Engineer: What surface of the target does the binder cover?

Analyst: A helix, the strand beside it and their adjoining loops, on the acetolactate synthase small subunit from Akkermansiaceae. All structures and binding outcomes here are computed, not measured.

Engineer: The target sequence is: MPTDKPINTISVLVENKFGVLSRVAGLFSGRGYNIHSLNVAPCEDPRFSRMTIDVKEDNEKLDQVIKQLSKLVNVVEVIDYRNAPTVYREIVLVRVRFGQNKTEILQLCDMFRAQVIDATREMLTIEISGGAFRLNRFLDLMGDFDVDMVTRSGKIAVVKPRD

The starting 84-residue minibinder is: GEAEEIFRRRERRLQNALREALREGLISSEQFQQVQAEISDLLRAAENADSPEQREQRYSNLAIFVRMLIQVVRLEARERRRDQ

This is the structural model for those sequences.
């Protein structure tokens, strides 16, 4: 059996109060839960924010996390995506130094539908968004080039609607 | 290790943002102290880790936590300026 724990996503809807966001993050950090990534952004209603948290823990520990989060006063909702079909997206920016291989880089961008959003005489800045599989494949192939910087937004997610 | 270096760099940025937010009245003295206490407790836990692997994980979580706090503080500052 593999020894790696699965990465599971939860969504936490919180009131936009500095203390509440600090307590949610502290809960994860203080109890030693393995956080893979965390994204937070305001909702359309600015009184609320949604946190998307990727946790690399087994089901038993994730159940504990969900229970503890649900008890926090200003946590409005906790959504567990383990058993729901879910759409994930992340935005990645890649800055790459090119030389004689500029055409090869552009062909790779076209293949993955990545966009060049800035260019100088020496560097390209590339934007790509998508799910983990496509992003990871793009980044792996970009490793053949002189990548200067990679910046990732973190994952956001929604549950797919049921028919 | 690498996670500790990232954490230290981000903590310096957070301290600057928190001090500015306190000076501008965007957070209370109590909120400022609460964040300092939480960071201190988590840092102590990382320093008391049972293994190098556990220590690295605790510093990784700290780095993620501090990054989130920087984003929250700066977002609140922008909202306050826009509303004023």
């Amino acid at each position: 059996m593999p020894t790696d724990k699965p990465i599971n996503t939860i969504s936490v809807l919180v009131e936009n109060k500095f203390g509440v966001l600090s307590r949610v993050a502290g809960l994860f950090s203080g109890r030693g839960y393995n956080i893979h990534s965390l994204n937070v952004a305001p909702c359309e209603d600015p009184r609320f924010s949604r946190m998307t948290i990727d946790v690399k823990e087994d089901n038993e520990k994730l159940d504990q996390v969900i229970k503890q989060l649900s008890k926090l006063v200003n946590v409005v909702e906790v959504i567990d995506y383990r058993n729901a079909p879910t759409v994930y997206r992340e935005i990645v920016l890649v800055r790459v130094r090119f030389g004689q291989n500029k055409t090869e880089i552009l062909q790779l961008c076209d293949m993955f539908r990545a966009q060049v959003i800035d260019a100088t005489r020496e560097m390209l800045t590339i934007e790509i968004s998508g799910g983990a599989f496509r992003l990871n494949r793009f980044l792996d192939l970009m490793g053949d080039f002189d990548v200067d910087m990679v910046t990732r937004s973190g994952k956001i997610a929604v549950v797919k609607p049921r028919d | 290790g690498e996670a500790e270096e990232i954490f230290r760099r981000r903590e310096r940025r957070l301290q600057n943002a928190l001090r500015e937010a306190l000076r501008e009245g965007l957070i209370s003295s109590e909120q400022f102290q609460q964040v300092q206490a939480e960071i201190s407790d988590l840092l102590r836990a990382a320093e008391n880790a049972d293994s190098p692997e556990q220590r690295e994980q605790r510093y990784s979580n700290l780095a993620i936590f501090v990054r989130m706090l920087i984003q929250v503080v700066r977002l609140e500052a922008r909202e306050r300026r826009r509303d004023q």

If the binder's Q34→D variant were made, would it lose grip on the target?

Analyst: Yes, its predicted grip loosens. This candidate adds a negative charge to helix 2, but neither it nor the start has a reliable placement, so contacts cannot explain the loss. The start remains the running best.

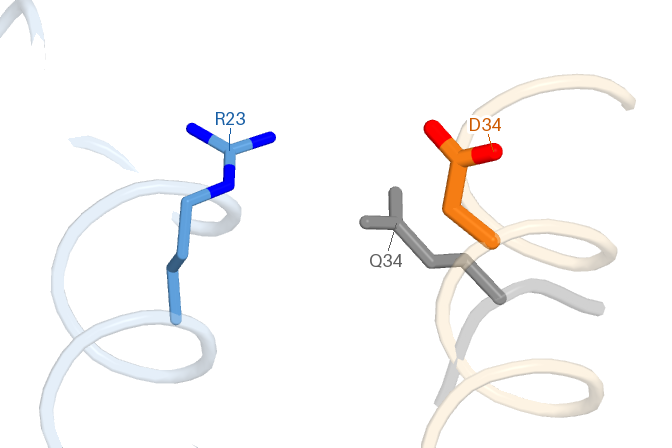
Q34→D near target R23, with the old side chain gray, the new one orange and target residues blue. Each close-up shows one of several predicted models, with close polar atoms joined by dashes; the description keeps to bonds found in a majority of the models.

Engineer: Does L42→Q/E76→F retain less affinity than the running best?

Analyst: No, it is predicted to hold far more, and both edits carry forward. A defined pose emerges. Q42, in helix 2, hydrogen-bonds to target S29 and the G26 backbone and touches G30. F76, in helix 3, lies against target N16, K17 and F18. An amide suits exposed backbone and a ring suits an aromatic neighbour, though neither edit can take sole credit.

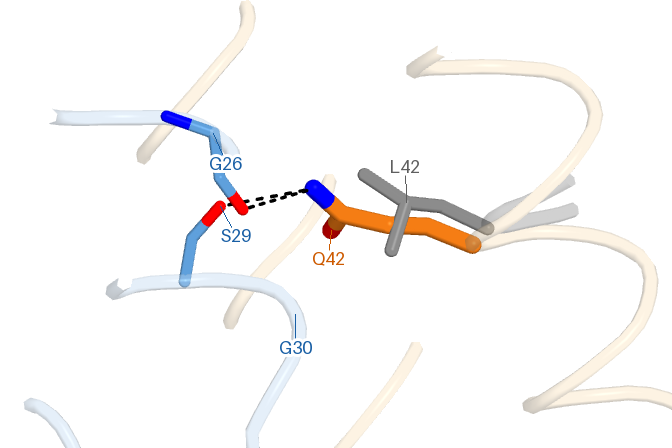
L42→Q with target G26, S29 and G30.

Engineer: Say what N61→M/L75→F does to the interaction.

Analyst: It greatly loosens the modelled interaction, leaving no dependable pose. Both positions are in helix 3, where N61 otherwise hydrogen-bonds to the backbone of target S29 and Y33, and L75 touches target P42. Methionine cannot replace those bonds, and phenylalanine may crowd the proline. Either could be responsible.

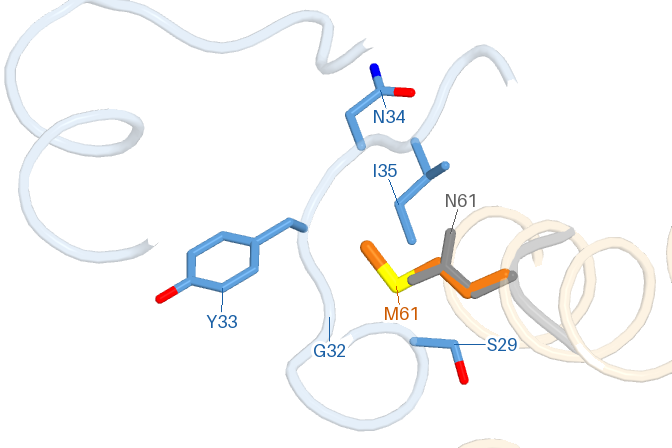
N61→M, overlaid on the earlier pose, with target S29, Y33 and I35.

Engineer: Is V72→Q harmful or helpful?

Analyst: Harmful, the prediction says. V72, in helix 3, touches target F18 and L21, while glutamine keeps only L21. Binder L69 also loses target F18. A polar amide probably fits this greasy patch poorly.

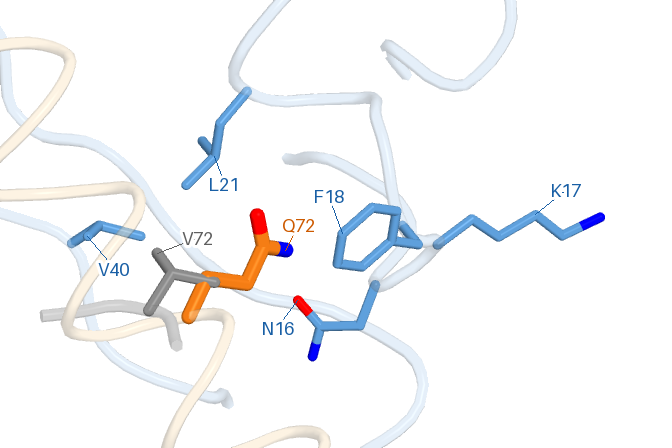
V72→Q with target F18 and L21.

Engineer: Tell me whether F65→L/F76→Y leaves binding better or worse than the running best.

Analyst: Far worse, as modelled. In helix 3, F65 spans target S22, A25, G26 and S29, whereas leucine reaches A25 and I35. Y76 keeps target F18 but loses N16 and K17. New hydrogen bonds elsewhere apparently cannot offset the reduced coverage at these two positions.

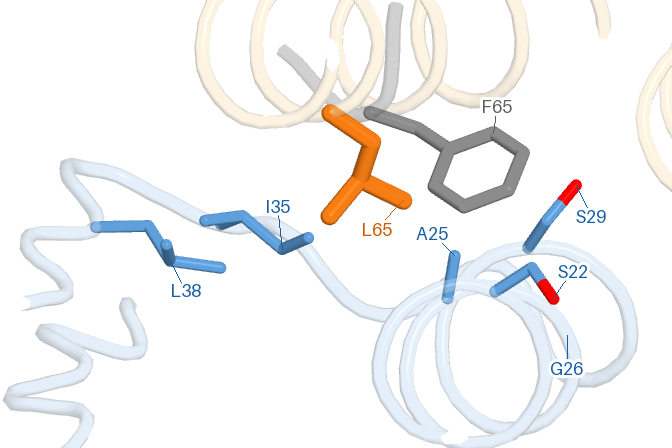
F65→L with target S22, A25, G26, S29 and I35.

Engineer: Should L18→A/Q71→K be considered a gain-of-binding variant?

Analyst: No, it loses much of its predicted binding, and its placement becomes uncertain. Binder L18, in helix 1, only grazes target F18, and Q71, in helix 3, has no consistent partner. The contacts don't explain so large a loss.

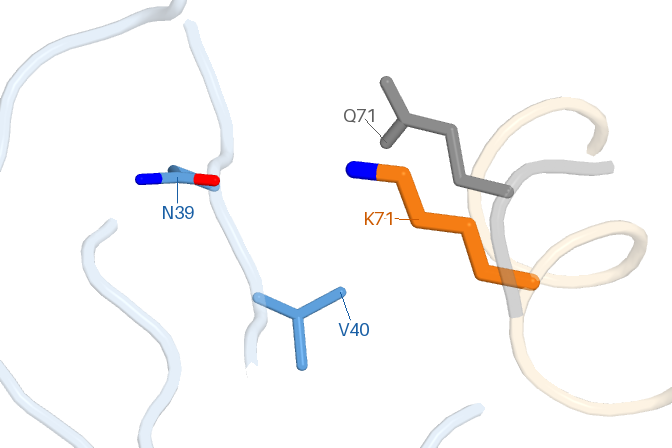
Q71→K near target N39 and V40.

Engineer: Would an N61→D variant lose grip?

Analyst: Yes, its computed grip loosens sharply, with no trustworthy pose. Aspartate has asparagine's shape but cannot donate hydrogen bonds, and would bring negative charge to the backbone of target S29 and Y33. That suggests the amide itself matters.

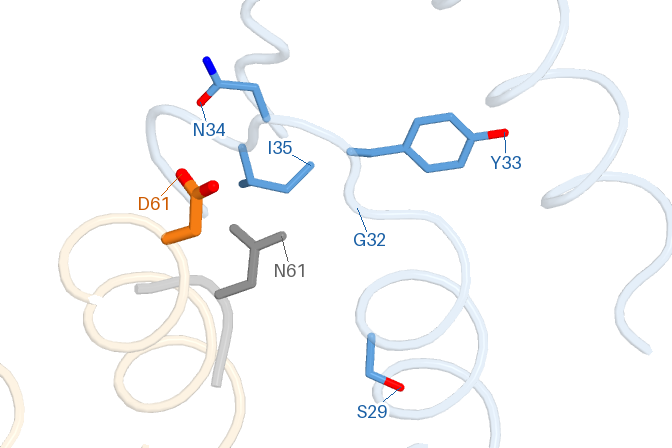
N61→D with target S29, Y33 and I35.

Engineer: Does M68→F retain less affinity than the running best?

Analyst: No, it is expected to hold more, and becomes the running best. M68, in helix 3, touches target A25, L38 and V40. Phenylalanine keeps these and adds L21, N39 and M51. The broader ring seems to fill the hydrophobic space between helix and strands, outweighing contacts lost by binder Q57 and L69.

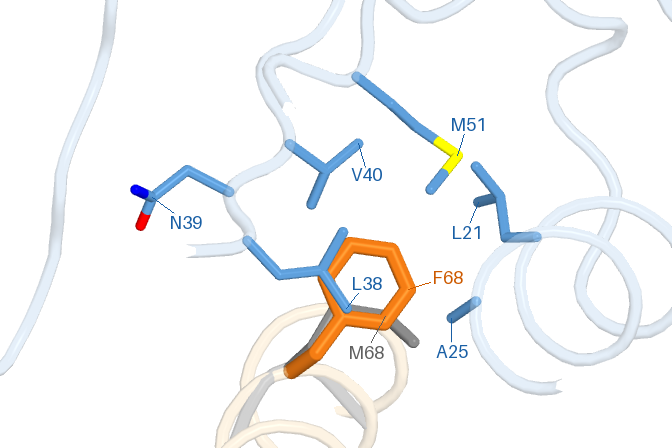
M68→F, with the old binder overlaid on the new pose, among target L21, A25, L38, N39, V40 and M51.

Engineer: What does V72→Q/L75→Y do to the interaction?

Analyst: It loosens it greatly in the model. Q72 again loses target F18, while Y75 leaves target P42 and only brushes N16. The binder shifts, and its Q42 and R58 lose target G30. V72→Q is already unfavorable alone, so tyrosine's share is uncertain.

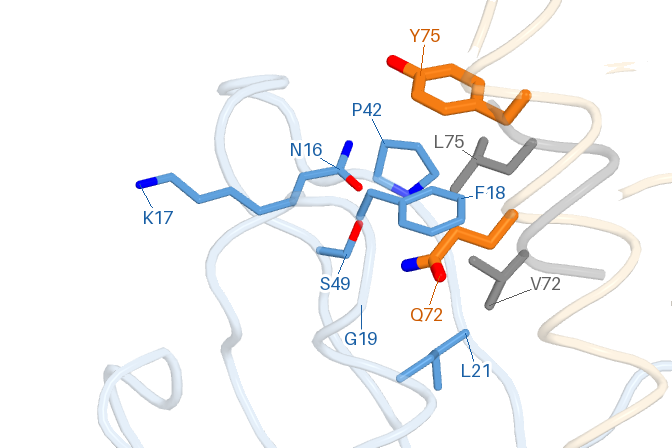
V72→Q/L75→Y with target N16, F18, L21 and P42.

Engineer: Is F76→W helpful or harmful?

Analyst: Harmful, apparently, going by the prediction. Tryptophan meets the same target residues as phenylalanine: N16, K17 and F18. The larger ring may fit less comfortably, but the contacts show no cause.

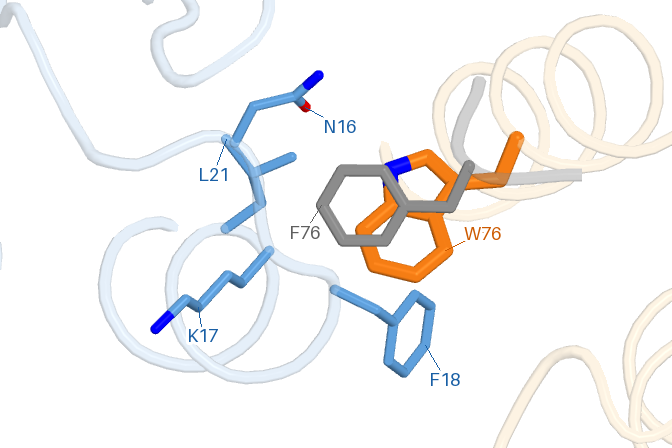
F76→W with target N16, K17, F18 and L21.

Engineer: Does I27→W/I64→V leave binding better or worse than the running best?

Analyst: Much worse, by prediction. Binder loop position 27 touches target F18 with either side chain. In helix 3, shortening I64 trades target I35 for S37 while keeping L38, and binder R58 loses its bond to the target's G30 backbone. Lost hydrophobic contact may contribute, as may tryptophan's bulk.

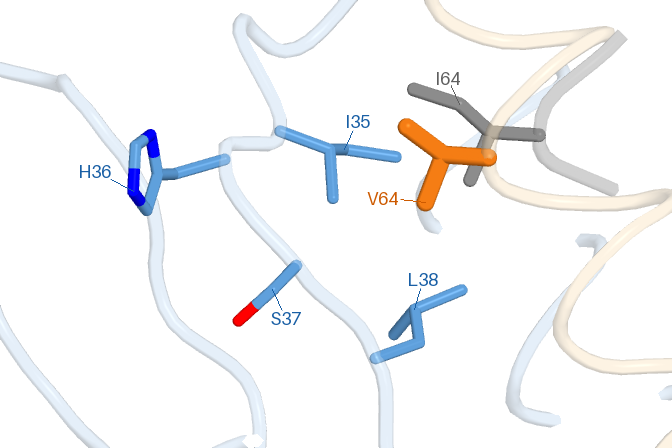
I64→V with target I35, S37 and L38.

Engineer: Is R58→E/N61→D a gain-of-binding variant?

Analyst: No, predicted binding falls steeply and the pose becomes unreliable. In helix 3, R58 hydrogen-bonds to the target's G30 backbone and N61 to its Y33 backbone. Acidic side chains cannot donate such bonds. N61→D is very damaging alone, so this says little about R58→E.

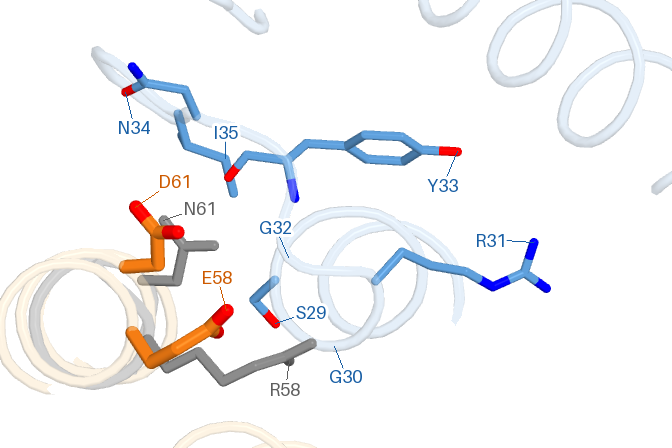
R58→E/N61→D, overlaid on the earlier pose, with target S29, G30, Y33 and I35.

Engineer: If V35→L/L75→A were made, would it lose grip?

Analyst: Yes, its modelled grip loosens greatly. Binder position 35, in helix 2, still touches target F18, but alanine at 75 seems too short to reach target P42. Binder E38, R58 and F68 also shed contacts. The two edits' effects cannot be separated.

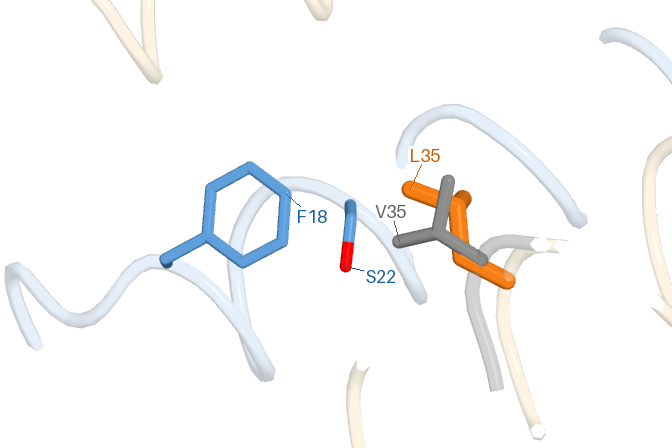
V35→L with target F18 and S22.

Engineer: Does I27→L/R78→Y retain less affinity than the running best?

Analyst: Yes, it is predicted to retain less. Leucine in the binder's loop keeps target F18, and position 78, in helix 3, has no lasting target contact either way. The contacts leave this loss unexplained.

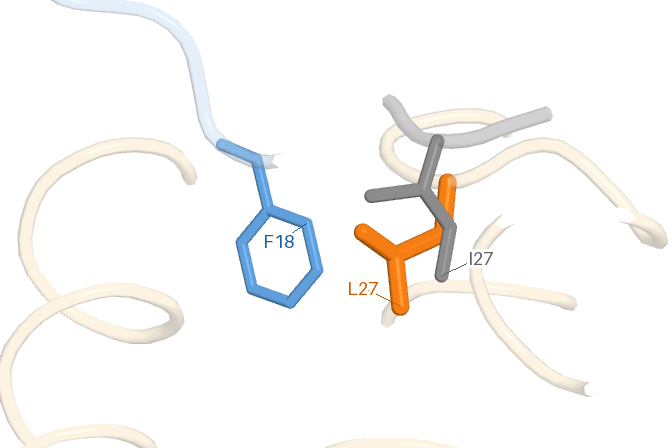
I27→L with target F18.

Engineer: Say what E38→Q/V73→L does to the interaction.

Analyst: It tightens the computed interaction, making this candidate the running best. In helix 2, E38 rests against target G26, whereas Q38 hydrogen-bonds to the target's S22 backbone, plausibly because an amide can donate. In helix 3, V73 only skims target F18, while the longer leucine settles against it. Binder L69 also regains that ring. Either edit or both may account for the gain.

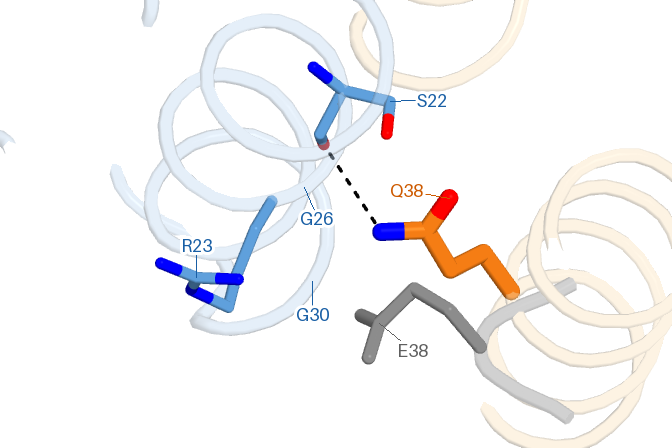
E38→Q with target S22, R23 and G26.

Engineer: Is F65→L on its own harmful or helpful?

Analyst: Harmful, according to the model. Leucine keeps target A25 and S29 but loses G26, and binder N61 loses its close fit against target S29. A flat ring probably covers the small residues of this helix face better.

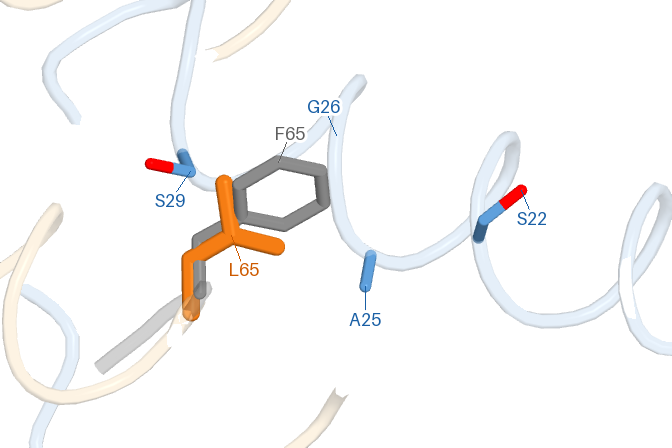
F65→L with target S22, A25, G26 and S29.

Engineer: Which design comes out best overall?

Analyst: The one carrying E38→Q/L42→Q/M68→F/V73→L/F76→F's phenylalanine from E76→F. It is predicted to bind far better than the start, with a confidently modelled interface.

Its sequence is: GEAEEIFRRRERRLQNALREALREGLISSEQFQQVQAQISDQLRAAENADSPEQREQRYSNLAIFVRFLIQVLRLFARERRRDQ

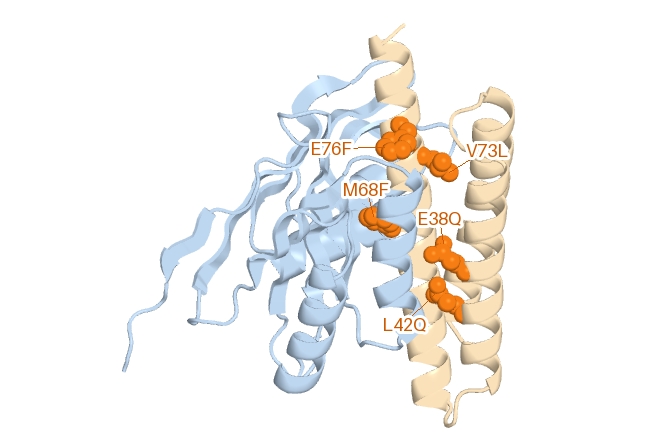
The whole final complex, with the target pale blue, the binder pale orange and side chains that differ from the start as orange spheres.

Engineer: What does this target want from a binder?

Analyst: The predictions favor hydrophobic side chains around target F18, supplied by binder I27, V35, L69, V72, L73 and F76. They favor phenylalanine at binder 68, between the target's helix and strands, and at 65, across its A25, G26 and S29. Binder I64 and L75 cover target I35 and P42, though their edits come only in pairs.

Around that core, the models favor hydrogen-bond donors facing the target's backbone: binder Q38 to S22, R58 to G30 and N61 to Y33, with Q42 bonding to S29. Binder R67, Q71 and E79 add bonds to the target's strand and N16 loop.

The predictions argue against aspartate at binder 61, glutamine at 72, leucine at 65 and tryptophan at 76. Extra bulk appears useful where it reaches more of the target, as with F68, and unhelpful where it merely meets the same partners.